User: The target is a sulfonate ABC transporter ATP-binding protein from Bacillaceae: MPSQIIMRNIDMIFTSDRKQTHVLDDIDLTINKGEIYCLLGPSGCGKSTILKLLAGFESPTRGKVTVNQEIVKSIGPDRAVVFQTPNLFPWLTVFENVVFGLRMKKSSPDELKEKSSKFIEAVGLKGFEKHYPHELSGGMQQRAAIARALVNDPTVLLMDEPFAALDAQTRSLMQELVMDVWEQFHTTILFITHDIDEAIFIGDRIGVMSRNPGLIKKEYAIELPRPRTIDVITTFEFLDYKSAILKQIQEEVKTSH

The starting nanobody, numbered sequentially, is: QVQLVESGGGLVQPGGSLRLSCAASGFTISDFLMTWVRQAPGKGPEWIADIWDGDISYRDDSTKGRFTISRDNAKNTLYLQMTSLKPEDTALYYCTAIEFPGGYPFFYVEYRGPGTQVTVSS

Advisor: Every structure and effect on binding described here is computed, not measured.

User: The first design changes binder aspartate 50 to serine, aspartate 53 to isoleucine and tyrosine 104 to arginine. The aspartates form salt bridges with target Arg103 and Lys106, respectively, and the tyrosine lies against target Pro77 and Lys105. What happens?

Advisor: Predicted affinity is far lower, so the starting design stays. No reliable pose emerges, but removing two negative charges and adding a positive one probably suits this basic patch poorly.

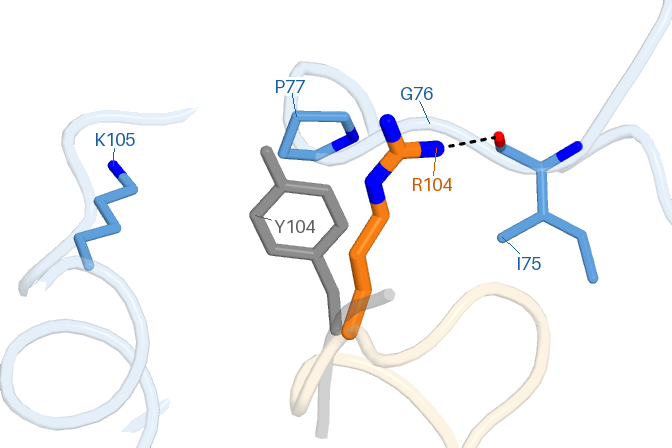
Tyrosine 104 to arginine is shown near target Pro77 and Lys105, with the old side chain gray, the new one orange and target residues blue. These views use one predicted model apiece and draw its polar contacts as dashes; the text follows the consensus of the predictions, so the two can differ.

User: What about threonine 35 to valine, aspartate 50 to asparagine and tyrosine 108 to alanine? On the target, the threonine grazes Trp91, the aspartate pairs with Arg103, and the tyrosine touches Phe89 and hydrogen-bonds to Asn87's backbone.

Advisor: These are expected to hurt badly and are dropped. The valine still grazes target Trp91 and the alanine reaches Phe89, but the salt bridge and Asn87 bond disappear, as does binder Trp47's backbone bond to target Trp91. These polar losses may share the blame.

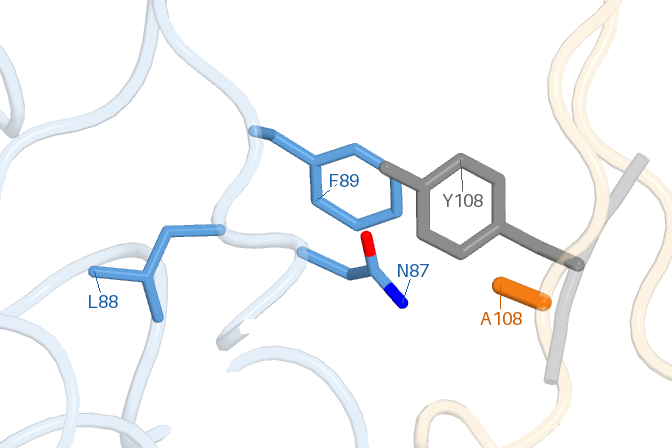
Tyrosine 108 to alanine appears beside target Asn87 and Phe89.

User: Next come leucine 33 to proline, proline 101 to isoleucine and phenylalanine 107 to tyrosine. The leucine touches target Phe100, the proline Ile75, and the phenylalanine Phe57 and Ile75.

Advisor: The combination is predicted to diminish binding sharply and is set aside. Without a dependable pose, contacts cannot explain it, though moving rigid prolines around could distort CDR1 and CDR3.

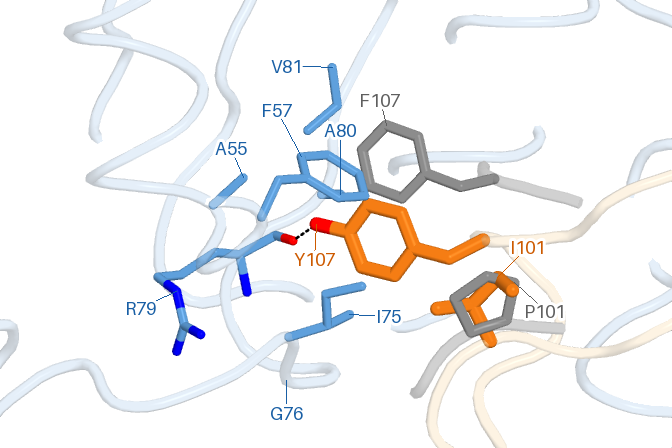
Phenylalanine 107 to tyrosine and proline 101 to isoleucine are drawn with target Phe57 and Ile75.

User: How does aspartate 50 to tyrosine fare alone, replacing the CDR2 partner of target Arg103?

Advisor: Predicted affinity is much lower, so the aspartate stays. Tyrosine reaches target Phe100 and Met104, but the salt bridge goes, along with several framework contacts to target Pro90 and Trp91. Added hydrophobic contact apparently cannot replace the charge pair.

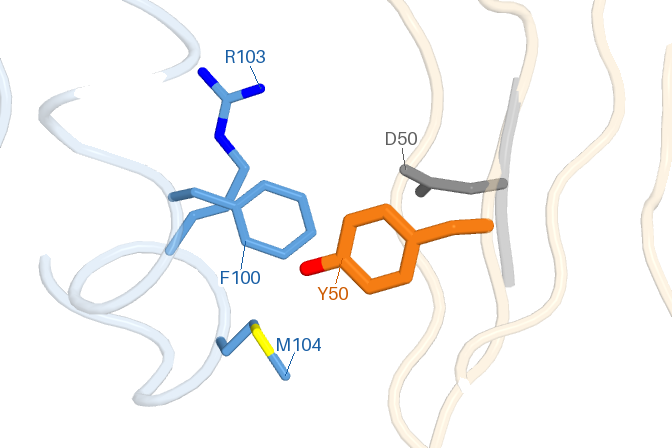
Aspartate 50 to tyrosine is shown among target Phe100, Arg103 and Met104.

User: And phenylalanine 107 to tyrosine alone, where CDR3 meets target Phe57 and Ile75?

Advisor: Predicted affinity is essentially unchanged, and the starting design remains. The ring keeps both neighbors, suggesting the hydroxyl is tolerated but adds little.

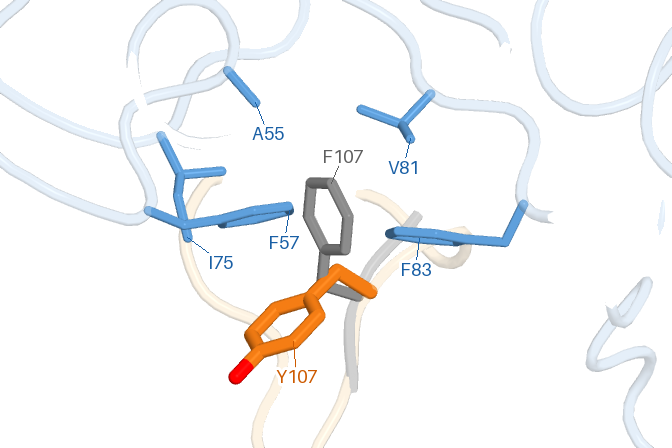
Phenylalanine 107 to tyrosine appears with target Phe57 and Ile75.

User: What about proline 105 to phenylalanine? This CDR3 proline rests on target Phe100 and Gly101.

Advisor: It is expected to make little difference and is not kept. The larger ring retains both contacts and adds target Asn152, a polar neighbor that probably offers it little.

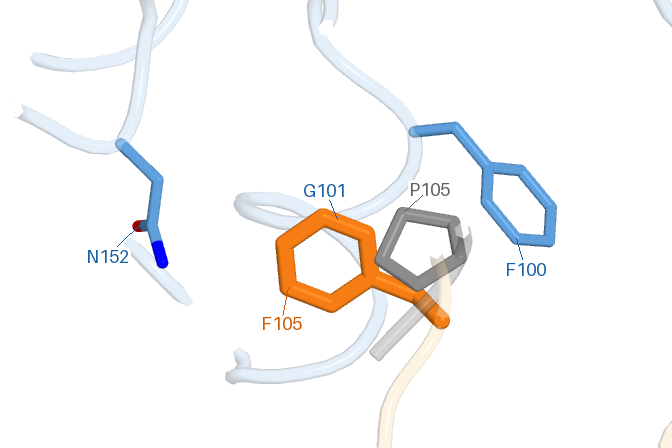
Proline 105 to phenylalanine is drawn near target Phe100, Gly101 and Asn152.

User: Suppose proline 105 to asparagine accompanies phenylalanine 107 to tyrosine, altering both the contact with target Phe100 and Gly101 and that with Phe57 and Ile75.

Advisor: The pair is predicted to boost binding and becomes the best design so far. The asparagine sits against target Ile75 and Pro77, the tyrosine against Phe57 and Phe83, and binder Tyr104 gains target Gly101. Since the tyrosine alone is neutral, replacing proline likely matters, perhaps by letting the loop resettle, though the two may cooperate.

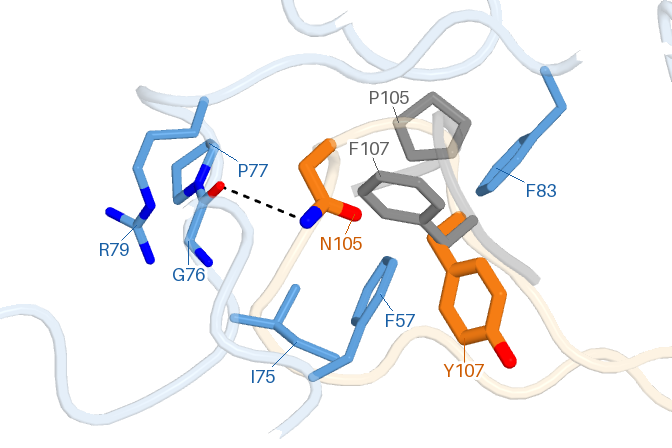
Proline 105 to asparagine and phenylalanine 107 to tyrosine are shown near target Phe57, Ile75, Pro77 and Phe83, with the old binder overlaid on the new pose.

User: From there, what do serine 57 to isoleucine and tyrosine 108 to asparagine do? The serine brushes target Arg103, and the tyrosine leans on Phe89.

Advisor: They are expected to hurt greatly, so neither stays. The binder shifts, with isoleucine on target Phe100 and asparagine on Asn87, while framework Val37 and Pro45 lose target Trp91. The lost aromatic ring may help hold the original orientation.

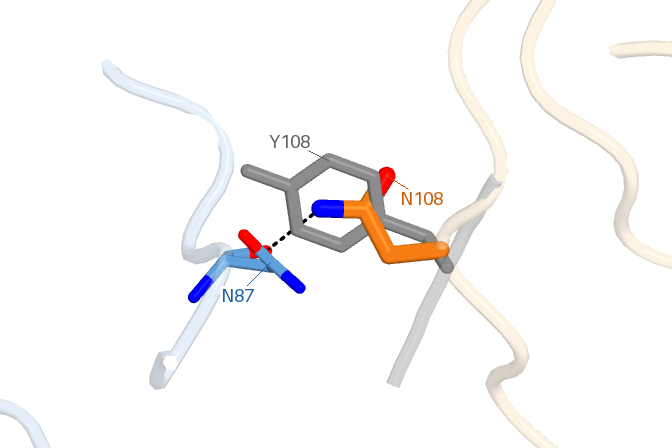
Tyrosine 108 to asparagine appears beside target Asn87, with the old binder overlaid on the new pose.

User: Consider leucine 33 to valine, aspartate 53 to glutamate and glutamate 110 to arginine. On the target, the leucine touches Phe100 and Met104, the aspartate pairs with Lys106, and the glutamate lies against Trp91.

Advisor: Predicted affinity is far higher, and all three carry forward. Their own contacts shrink: valine keeps target Met104, glutamate only grazes Lys106, and arginine has no steady partner. However, the pose shifts. Binder Ile98 gains target Phe100, binder Asn105 gains target Ala80 and a hydrogen bond to Arg79's backbone, and binder Tyr107 leaves target Phe57 and Phe83. The benefit probably comes from this reseating, with no single substitution clearly responsible.

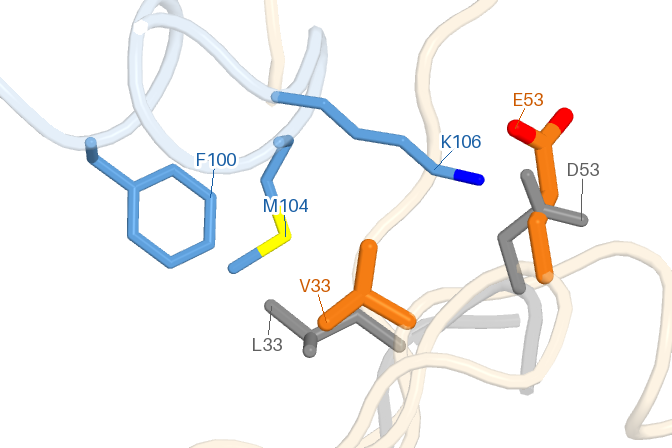
Leucine 33 to valine and aspartate 53 to glutamate are drawn with target Phe100, Met104 and Lys106.

User: What of serine 57 to lysine, asparagine 105 to leucine and tyrosine 107 to phenylalanine? The serine now hydrogen-bonds to target Arg103 and the asparagine to the backbones of Pro77 and Arg79, while the tyrosine covers Phe89, Phe100 and Gly101.

Advisor: This design is predicted to diminish binding steeply and is discarded. Phenylalanine keeps the ring's contacts, but lysine merely touches target Arg103 and leucine Ala80. Lost hydrogen bonds and adjacent positive charges are plausible causes.

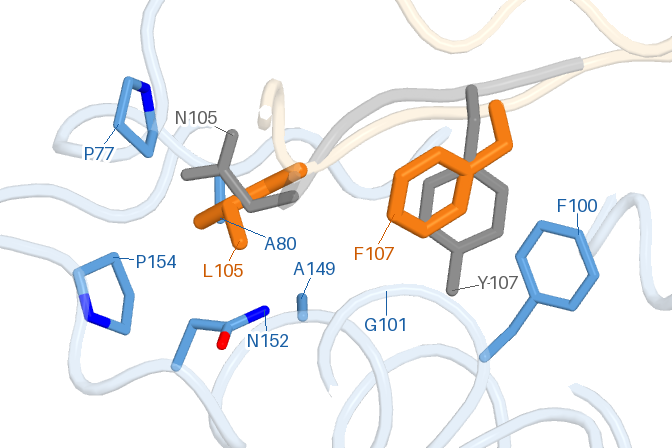
Asparagine 105 to leucine and tyrosine 107 to phenylalanine appear near target Pro77, Ala80, Phe100 and Gly101.

User: And serine 57 to proline with tyrosine 107 to aspartate, replacing that same bond to target Arg103 and the ring on Phe89, Phe100 and Gly101?

Advisor: Predicted affinity is much lower, so the best design so far stands. Proline hardly reaches target Arg103, aspartate finds no lasting contact, and the pose moves, breaking binder Trp47's backbone bond to target Trp91. A short, charged side chain likely fits that hydrophobic patch poorly, though proline may contribute.

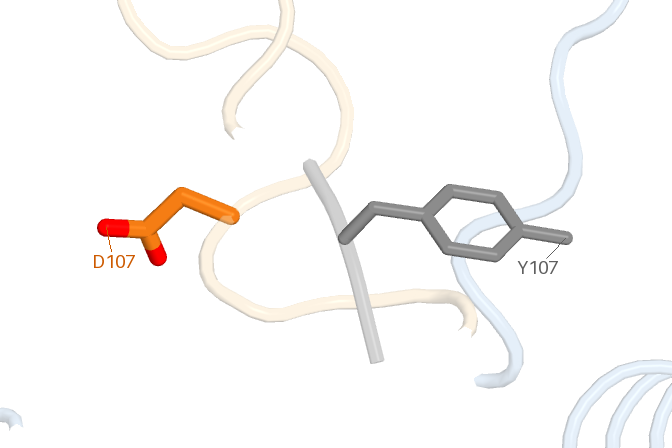
Tyrosine 107 to aspartate is shown with the old binder overlaid on the new pose and no target residue close enough to draw.

User: How about binder phenylalanine 100 to leucine? It touches the target's own Phe100 and Met104.

Advisor: This is expected to help and joins the best design so far. Leucine retains only target Met104, so the contacts do not explain the gain. A smaller side chain might ease crowding in CDR3.

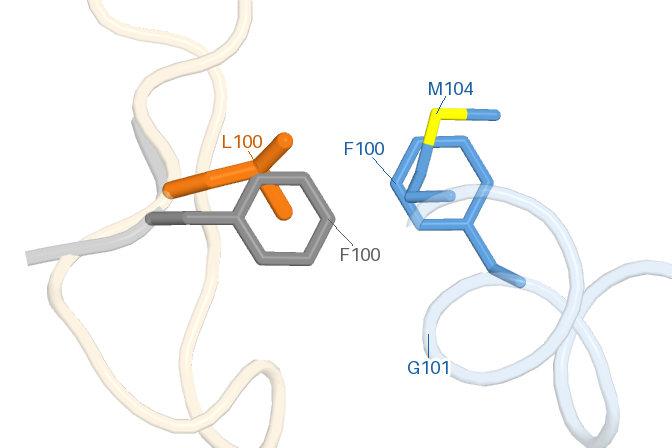
Binder phenylalanine 100 to leucine is drawn beside target Phe100, Gly101 and Met104.

User: Next are tryptophan 52 to valine, tyrosine 104 to lysine and asparagine 105 to isoleucine. On the target, the tryptophan touches Met104 and bonds to its backbone, the tyrosine covers Gly101, Met104 and Lys105, and the asparagine hydrogen-bonds to Pro77, Arg79 and Asn152.

Advisor: Together they are predicted to diminish binding greatly, and none is kept. Valine still touches target Met104, lysine moves to Ile75, and isoleucine meets Ala55, Ile75, Ala80 and Val81. The new packing apparently cannot offset the missing hydrogen bonds and aromatic rings.

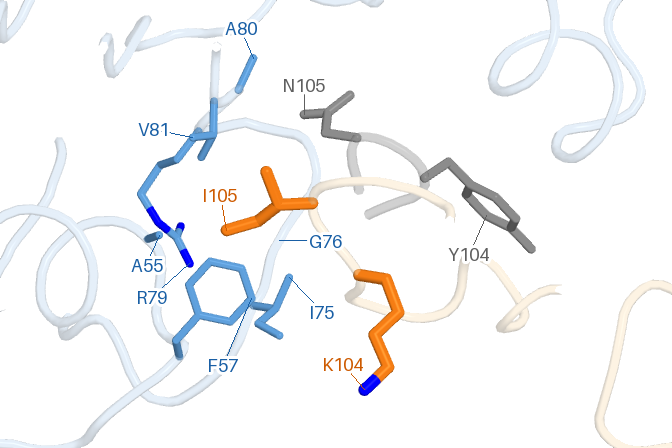
Asparagine 105 to isoleucine and tyrosine 104 to lysine appear with target Ala55, Ile75, Ala80 and Val81.

User: What about tryptophan 52 to leucine, isoleucine 98 to leucine and tyrosine 104 to asparagine? The tryptophan holds target Met104, the isoleucine touches Phe89 and Phe100, and the tyrosine spans Gly101, Met104 and Lys105.

Advisor: Predicted affinity is far lower, and these are dropped. Both leucines keep their neighbors, and asparagine hydrogen-bonds to target Pro77 and Asn152. Yet the bond to target Met104 vanishes, as do binder Trp47's backbone bond and binder Glu53's salt bridge to target Lys106. Losing two large rings around target Met104 may outweigh the new bonds.

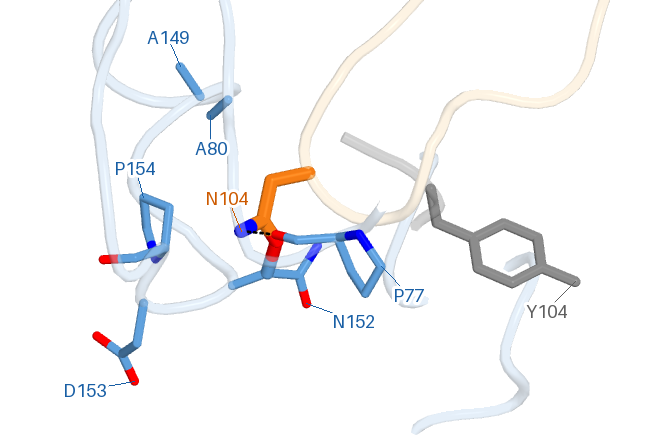
Tyrosine 104 to asparagine is shown near target Pro77 and Asn152, with the old binder overlaid on the new pose.

User: Which design is best overall, and what does this target want?

Advisor: The best combines leucine 33 to valine, aspartate 53 to glutamate, phenylalanine 100 to leucine, proline 105 to asparagine, phenylalanine 107 to tyrosine and glutamate 110 to arginine. Its predicted affinity is far higher than the starting design's, and its sequence is: QVQLVESGGGLVQPGGSLRLSCAASGFTISDFVMTWVRQAPGKGPEWIADIWEGDISYRDDSTKGRFTISRDNAKNTLYLQMTSLKPEDTALYYCTAIELPGGYNFYYVRYRGPGTQVTVSS

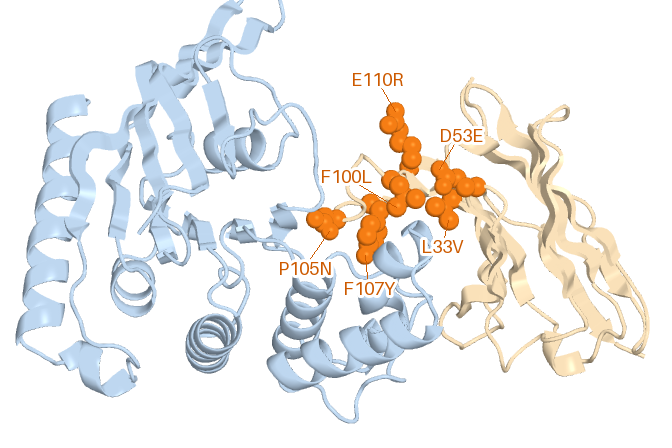
The final complex shows the target in pale blue, the binder in pale orange and the substituted side chains as orange spheres.

The predictions favor an acidic CDR2, with binder Asp50 facing target Arg103 and binder Glu53 and Asp55 facing target Lys106. The binder's small, polar Ser57 adds a hydrogen bond to that arginine, while its framework Val37, Pro45 and Trp47 surround target Trp91.

They also favor aromatic Trp52 and Tyr104 and aliphatic Val33 and Leu100 from the binder around target Met104, and binder Ile98 and Tyr107 against target Phe89 and Phe100. Binder position 105 appears to suit asparagine, which hydrogen-bonds to the target's backbone.

They disfavor removing the charge at binder position 50. Judging from combined substitutions only, they also disfavor replacing binder Ser57, exchanging Asn105 for an aliphatic residue, or removing the rings at 52, 104, 107 and 108.